# Editing a minibinder against a Phascolarctobacterium DUF4143 protein

The binder covers a largely hydrophobic surface on a DUF4143 domain-containing protein from Phascolarctobacterium. The surface runs from one face of a helix, past the leucines at the C terminus, to strands bearing a tryptophan and more leucines, with charged loops around the rim. The 67-residue helical minibinder meets it with its second and third helices and the loop between them.

Target sequence: VYLLEPFMHPNLKYGVKAPKVYFTDTGLAAYLLRWSNAEILETGAMSSSFLETWTVMEIYKSFSNCGQIPPLGYYRDFNSREVELVLNVDGSIHPLAIRKSSSPVKETKKFDILRLVAEGERALKLGAGGVICFANDLLPIDARNWYIPAGLL

Starting binder: MSSSEKVAIARRLLVEGLRTGANPFALQAILEYGDFDDDDDREEQARDVNEYLRLRRRLRRRRRRRR

Predicted starting complex, target first:
Amino acid sequence: VYLLEPFMHPNLKYGVKAPKVYFTDTGLAAYLLRWSNAEILETGAMSSSFLETWTVMEIYKSFSNCGQIPPLGYYRDFNSREVELVLNVDGSIHPLAIRKSSSPVKETKKFDILRLVAEGERALKLGAGGVICFANDLLPIDARNWYIPAGLL
Amino acid sequence: MSSSEKVAIARRLLVEGLRTGANPFALQAILEYGDFDDDDDREEQARDVNEYLRLRRRLRRRRRRRR
Repeated sequence: VYLLEPFMHPNLKYGVKAPKVYFTDTGLAAYLLRWSNAEILETGAMSSSFLETWTVMEIYKSFSNCGQIPPLGYYRDFNSREVELVLNVDGSIHPLAIRKSSSPVKETKKFDILRLVAEGERALKLGAGGVICFANDLLPIDARNWYIPAGLL
Repeated sequence: MSSSEKVAIARRLLVEGLRTGANPFALQAILEYGDFDDDDDREEQARDVNEYLRLRRRLRRRRRRRR
């Protein structure tokens, strides 16, 4: 079980404060042990919930394997609009959505609330982010955001 | 940090990812060194990452075919 803490900032007043629970049990481990990351991505057989758990844990391991405390959070408002990952790397905030699609649309609109962190006192930088998805290539969405192939992980 | 420095660091991260097989370097290149205001710099970064992806897919396919 992994507990993903909410990303908190004074300018984000309406965010959910409970941790998000990911079940990283023997079922997920057995699934990953049977298939390589490339085979999982190539078949497209993964549920959206499973892709989300896998993506979060791959990013967690990428920091942990470098000896870093993974700077991971998430953001969700009271209307259930959710940014699945918000990374805080030395005061630079990197929002990531996770979607089981090769060309998801409208996914970065939900990042707009995070612009509030760049204002006023205790400002943070809103850095690069994007949508982790089944695109084959890294493709730009806008000035800060990318369609990011899940196969990159 | 200049755009040319960001591109150079990102390339070094991608090369290290290919050399070692370690998985974190490409994501770091995109997130920490991939915020460009200039469309040309963004396109250059995308080309570098996409070449990395092509090479890694070829290496993984070779490993899968071994028996």

Every structure and binding effect here is computed, and none has been measured. Each variant is compared with the template, the best design up to that point.

At the start, binder helix 2 stretches from target S62 and C66 across L152 to V89 and H94. Helix 3 lies along target W146, L138 and L152.

## V7I

V7I, in binder helix 1, is predicted to strengthen binding greatly. Neither valine nor isoleucine keeps a contact with the target here. Elsewhere, binder R42 gains packing against target D142 and A143, while binder A46 loses contact with target W146. The extra carbon may adjust how the binder's helices sit together, but the contacts do not readily explain so large a gain. This variant becomes the template.

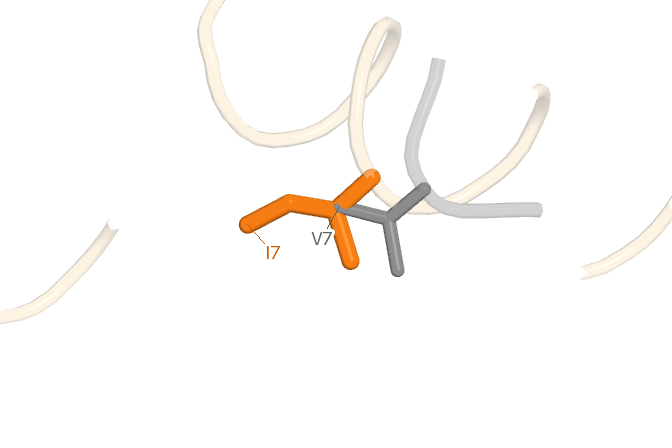
V7I, with the old side chain gray and the new one orange; target residues, blue in these close-ups, are too distant to appear here. Each close-up shows one of several predicted models, with close polar atoms joined by dashes; the description keeps to bonds found in a majority of the models.

## A26L

A26L, in helix 2, comes out far behind in the prediction. Leucine rests against target L152 just as alanine does, but the backbone hydrogen bonds from binder L31 to target H94 and from binder F36 to target A143 disappear. So does the contact of binder D35 with target R144. The larger side chain probably wedges the helix outward and disturbs the loop beyond it. Alanine stays.

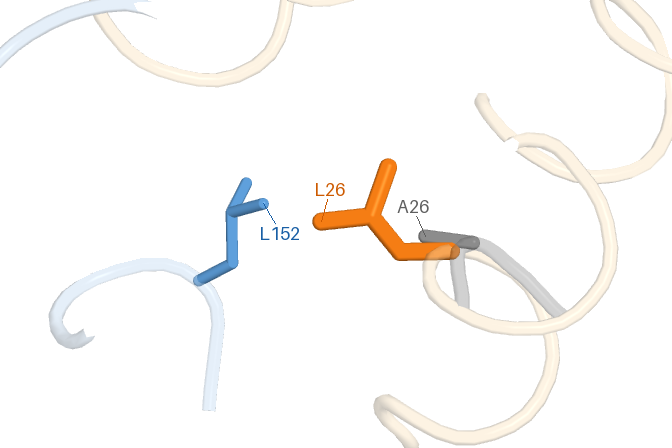
A26L beside target L152.

## P24A

With P24A, near the start of helix 2, predicted binding is essentially unchanged. Proline touches target S62 and C66, whereas alanine reaches only S62, and binder I30 trades target L152 for I148. The proline ring seems to offer little that alanine cannot. The edit is not kept.

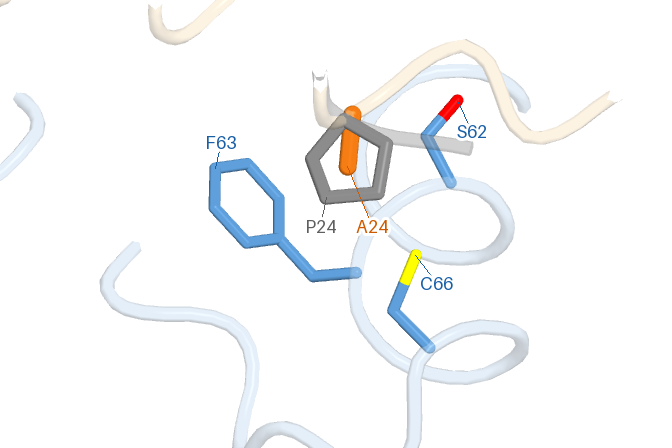
P24A with target S62, F63 and C66.

## N50L

N50L, in helix 3, is predicted to weaken binding severely. Asparagine lies against target D137 and L138 and hydrogen-bonds to the L138 backbone. Leucine is similar in size but cannot make that bond, a plausible cause of the loss. The variant cannot be placed reliably on the target, so its contacts are unknown, and it is dropped.

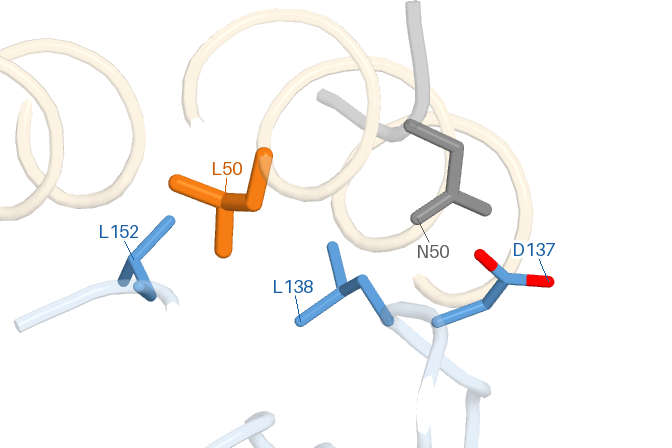
N50L superimposed on the template's pose, with target D137, L138 and L152.

## F36W

F36W, in the loop between helices 2 and 3, is far inferior by the score. Binder F36 shares a main-chain hydrogen bond with target A143. Tryptophan could make the same bond in principle, so its bulk may instead upset the shape of the loop. The modelled complex is too uncertain to check this. The template keeps phenylalanine.

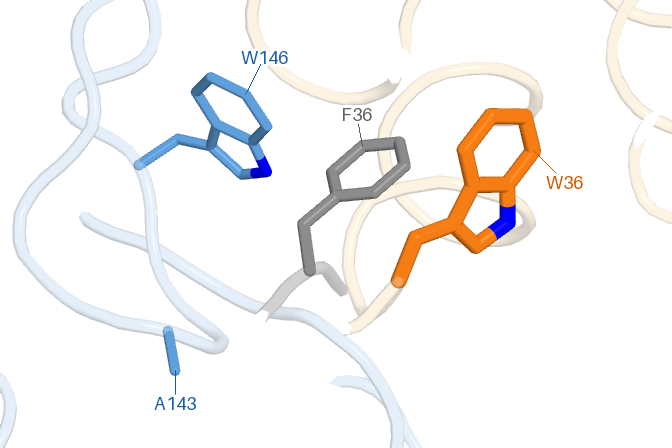
F36W near target A143 and W146.

## L27G

Predicted binding is sharply reduced by L27G, in helix 2. The leucine sits against target I59, while the glycine variant finds no dependable binding position. Glycine both removes a hydrophobic side chain and tends to destabilize helices, and either effect could be responsible. Leucine is retained.

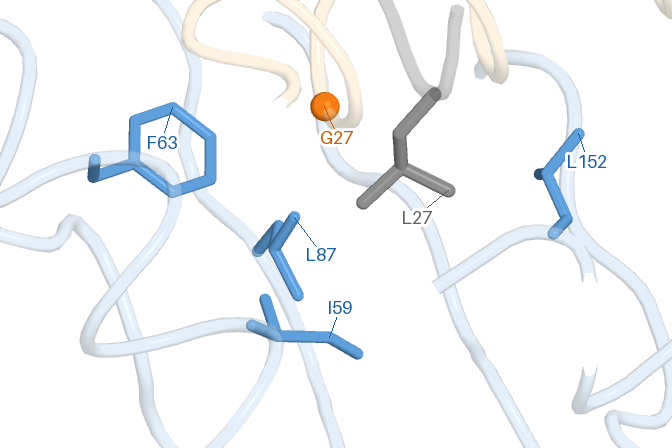
L27G overlaid on the template's pose, with target I59, F63, L87 and L152.

## G34M

G34M, in the loop after helix 2, falls far behind the template in the prediction. The glycine backbone hydrogen-bonds to target W146; with methionine, the binder's placement is uncertain. Glycine permits tight turns and close approaches, and this loop may need one or both. The edit is discarded.

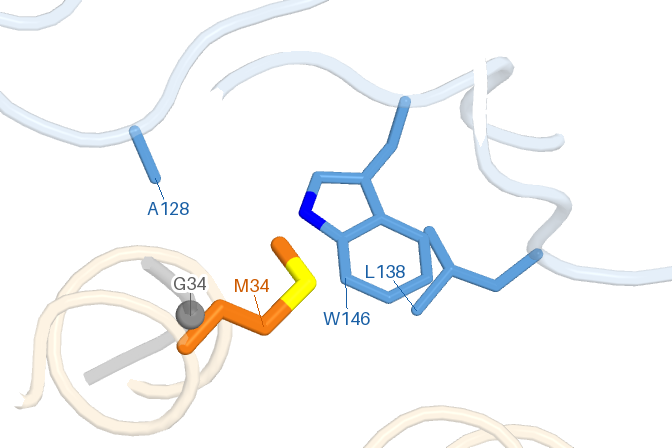
G34M among target A128, L138 and W146.

## P24Y

Predicted binding is improved by P24Y, in helix 2. Tyrosine keeps proline's contacts with target S62 and C66 and extends to F63 and Q68. Its neighbours engage too: binder N23 hydrogen-bonds to target S62, and binder F25 meets target C66. Binder L27 exchanges target I59 for L153, and binder I30 leaves target L152.

Since alanine makes no difference here, the gain probably comes from a large ring covering more of the target helix, more than from removing proline. The template now carries V7I+P24Y.

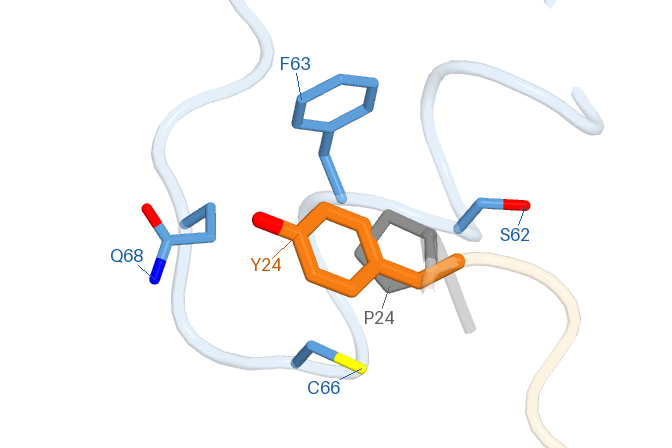
P24Y against target S62, F63, C66 and Q68.

## D35P

D35P, in the loop after helix 2, is predicted to weaken binding. Aspartate forms a salt bridge with target K125 and leans on R144. Proline gives up the salt bridge but touches target A128, A143, R144 and W146, and binder L31 also reaches A128.

However, binder G34 and F36 lose their backbone hydrogen bonds to target W146 and A143, and binder I30 comes off W146. Proline likely reshapes the loop, at a cost the broader packing does not repay. Aspartate stays.

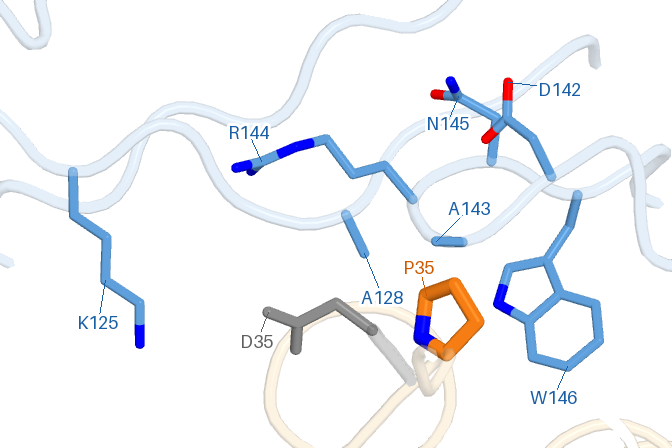
D35P with target K125, A128 and the stretch from D142 to W146.

## A22N

A22N, in the loop before helix 2, comes out about level in the prediction. Alanine only grazes target C66, and asparagine brushes S62, N65 and C66 just as lightly. A new hydrogen bond from binder E32 to target H94 brings no evident benefit. Position 22 seems too peripheral for this edit to matter, and the template stands.

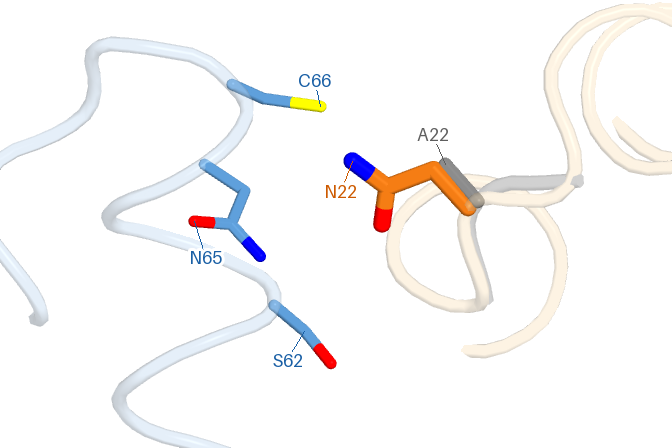
A22N near target S62, N65 and C66.

## Y24H

Y24H, in helix 2, is inferior to the template by the score. Histidine still lies against target S62, F63 and C66 and adds hydrogen bonds with S62, but it no longer reaches Q68. Binder N23 now bonds to target S62 through its backbone, touches L152 and loses its bond to the L153 backbone. Binder L27 shifts from target L152 to I59.

This patch appears to reward tyrosine's reach and surface more than the hydrogen bonds of a smaller, more polar ring. Tyrosine remains.

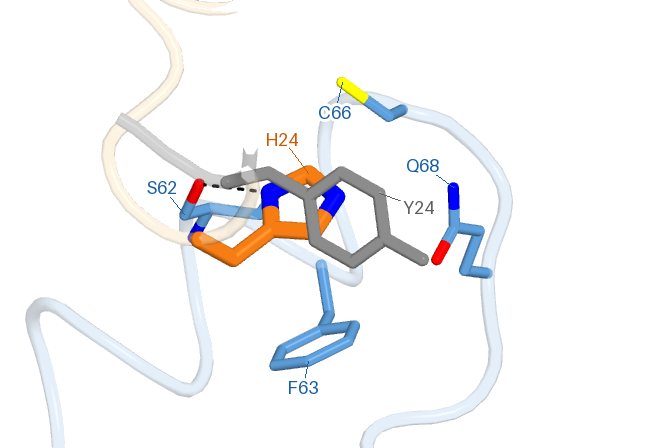
Y24H with target S62, F63, C66 and Q68.

## R42Y

R42Y, in helix 3, greatly reduces predicted binding. Arginine runs along target P140, D142, A143 and W146 and hydrogen-bonds to the D142 backbone. A rigid ring probably cannot follow the same path or replace the charged tip, though the variant gives no trustworthy complex to inspect. It is not carried forward.

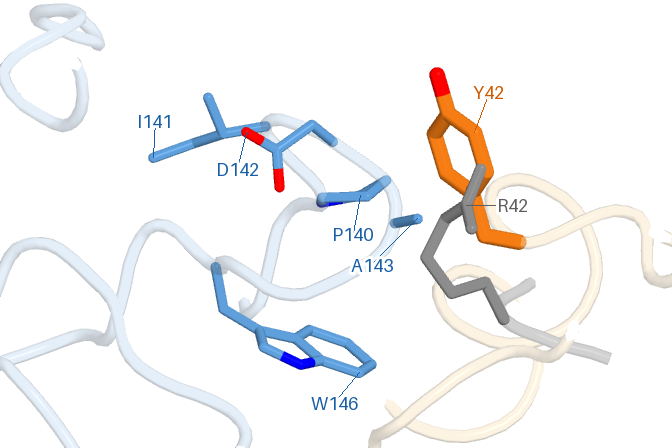
R42Y beside target P140, I141, D142, A143 and W146.

## A46M

A46M, one turn further along helix 3, comes out far behind in the prediction. Alanine touches target W146, and methionine adds L138, while binder L27 regains target I59. Yet binder R42 loses its packing against target D142, and the salt bridge from binder D35 to target K125 breaks. The inference is that the helix already sits close to the tryptophan, so extra bulk displaces its neighbours. Alanine is kept.

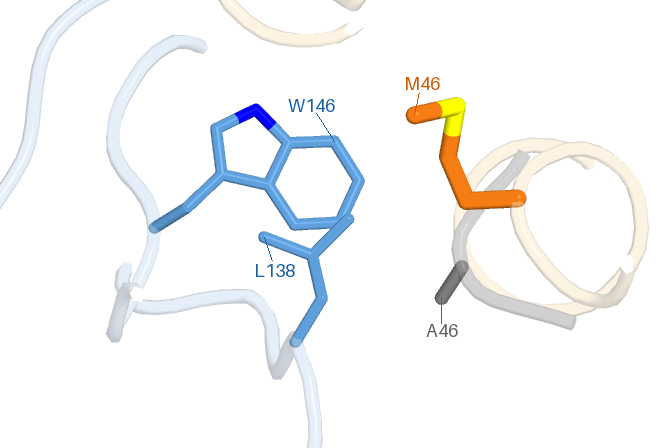
A46M against target L138 and W146.

## R64E

R64E, near the end of helix 3, leaves predicted binding about the same. Neither side chain holds a lasting contact with the target, which fits the indifference to charge reversal. The salt bridge between binder D35 and target K125 is lost here too, suggesting that its loss alone does not explain the setbacks elsewhere. The template is unaltered.

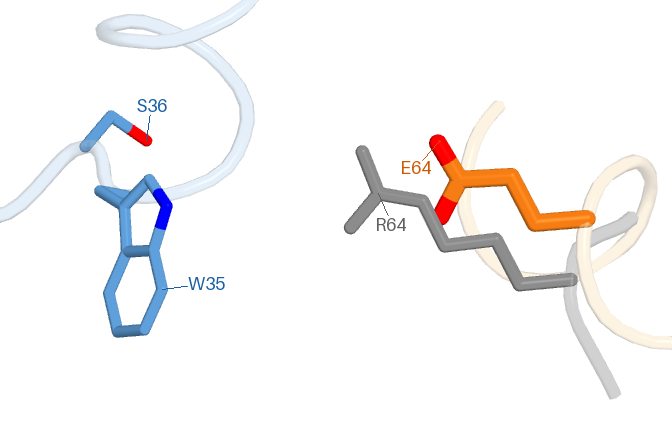
R64E with target W35 and S36.

## R56Q

R56Q, in helix 3, is roughly equal to the template by the score. Arginine rests on target L152 and hydrogen-bonds to the backbones of G151 and L152; glutamine keeps only the bond to L152. Meanwhile binder R60 bonds to the backbones of target G151 and L153, and binder L53 meets target P149. These neighbours appear to compensate. The edit is not adopted.

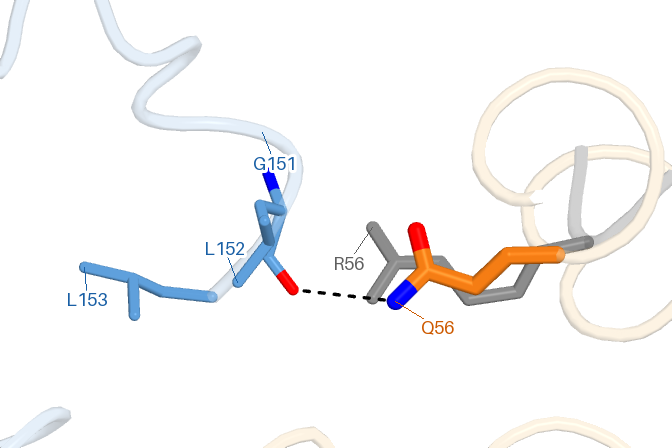
R56Q at target G151, L152 and L153.

## N50L revisited

N50L, now made on the V7I+P24Y template, is predicted to weaken binding greatly. This time the contacts can be read: leucine touches target D137 but loses both the packing and the backbone hydrogen bond that asparagine makes with L138. Binder N23 also loses its bond to target S62, binder D35 its salt bridge, and binder A46 its contact with target W146. The amide may hold helix 3 in register on the target, and it stays.

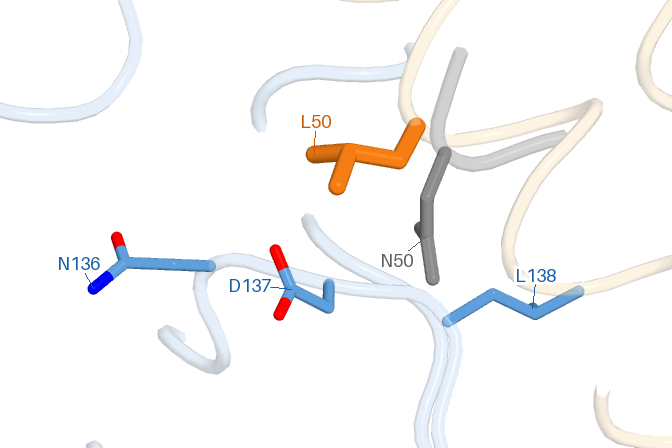
N50L with target N136, D137 and L138.

## N50R

N50R, at the same helix 3 position, is far inferior by the score. Arginine lies against target D137 and forms a salt bridge with it, but the contacts with L138 vanish, as does the bridge from binder D35 to target K125. Both replacements for asparagine therefore point to its short-range fit against L138, for which a charge pair seems no substitute. The variant is set aside.

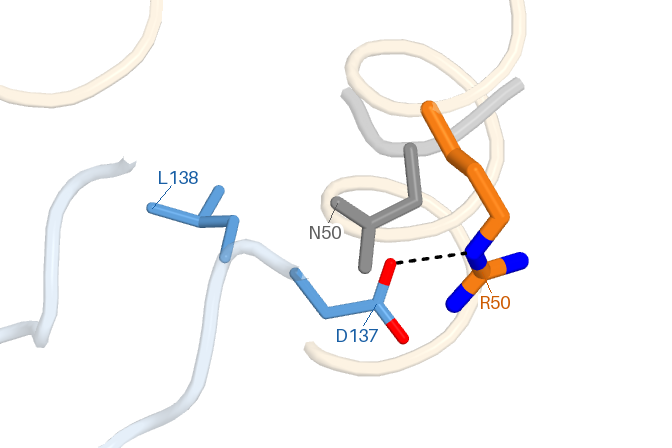
N50R beside target D137 and L138.

## R64F

Predicted binding is effectively unchanged by R64F, near the end of helix 3. Phenylalanine, like arginine, makes no persistent target contact. Positive, negative and aromatic side chains all fare alike here, as expected outside the interface. The template keeps arginine.

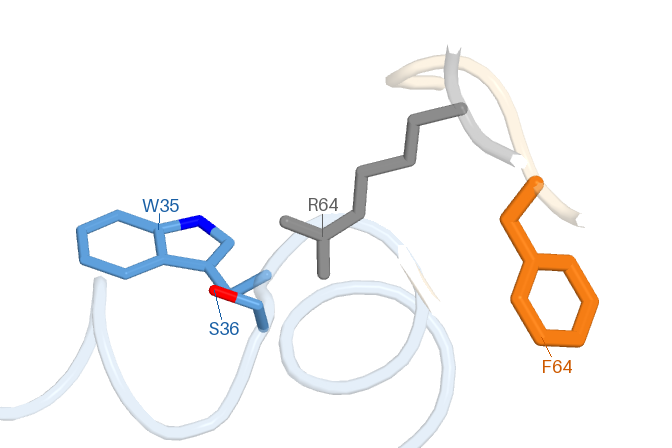
R64F with target W35 and S36.

## The resulting design

The best design is V7I+P24Y. It is predicted to bind far more strongly than the starting binder, and its interface is modelled with confidence.

Final binder: MSSSEKIAIARRLLVEGLRTGANYFALQAILEYGDFDDDDDREEQARDVNEYLRLRRRLRRRRRRRR

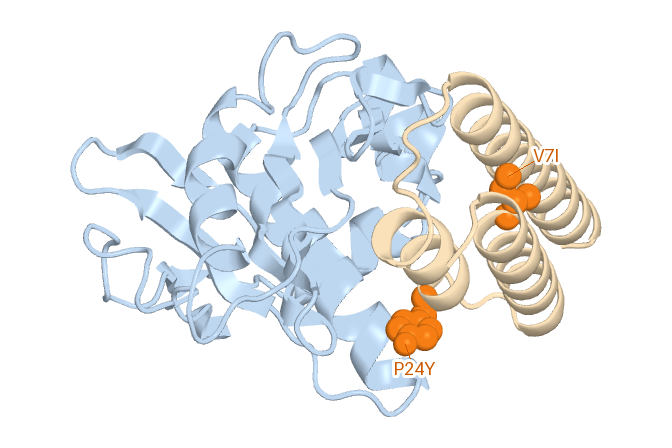
The whole final complex, with the target pale blue, the binder pale orange and the side chains changed by V7I+P24Y as orange spheres.

## What this target wants from a binder

The predictions favor a hydrophobic centre, with binder A26, L27, I30, A46, V49 and L53 covering target L138, W146, L152 and L153. Size matters within it: alanine is preferred to the larger residues tried at binder positions 26 and 46, and leucine to glycine at 27. Added bulk pays at position 24, where tyrosine spans target S62 to Q68, and at position 7, where isoleucine seems to help indirectly.

Around that centre, the predictions favor hydrogen bonds involving main-chain atoms. Binder position 50 wants asparagine for the backbone of target L138, and position 42 wants arginine for that of D142. The binder loop does best with G34, D35 and F36, which preserve its bonds to target W146 and A143. Binder positions 22, 56 and 64 tolerate the edits tried without gaining from them.

The edits to avoid are those that crowd the close-fitting alanines, reshape the loop, or give up the backbone bonds of binder G34, F36, R42 or N50. Where such variants gain packing or a salt bridge, they are still predicted to bind more weakly.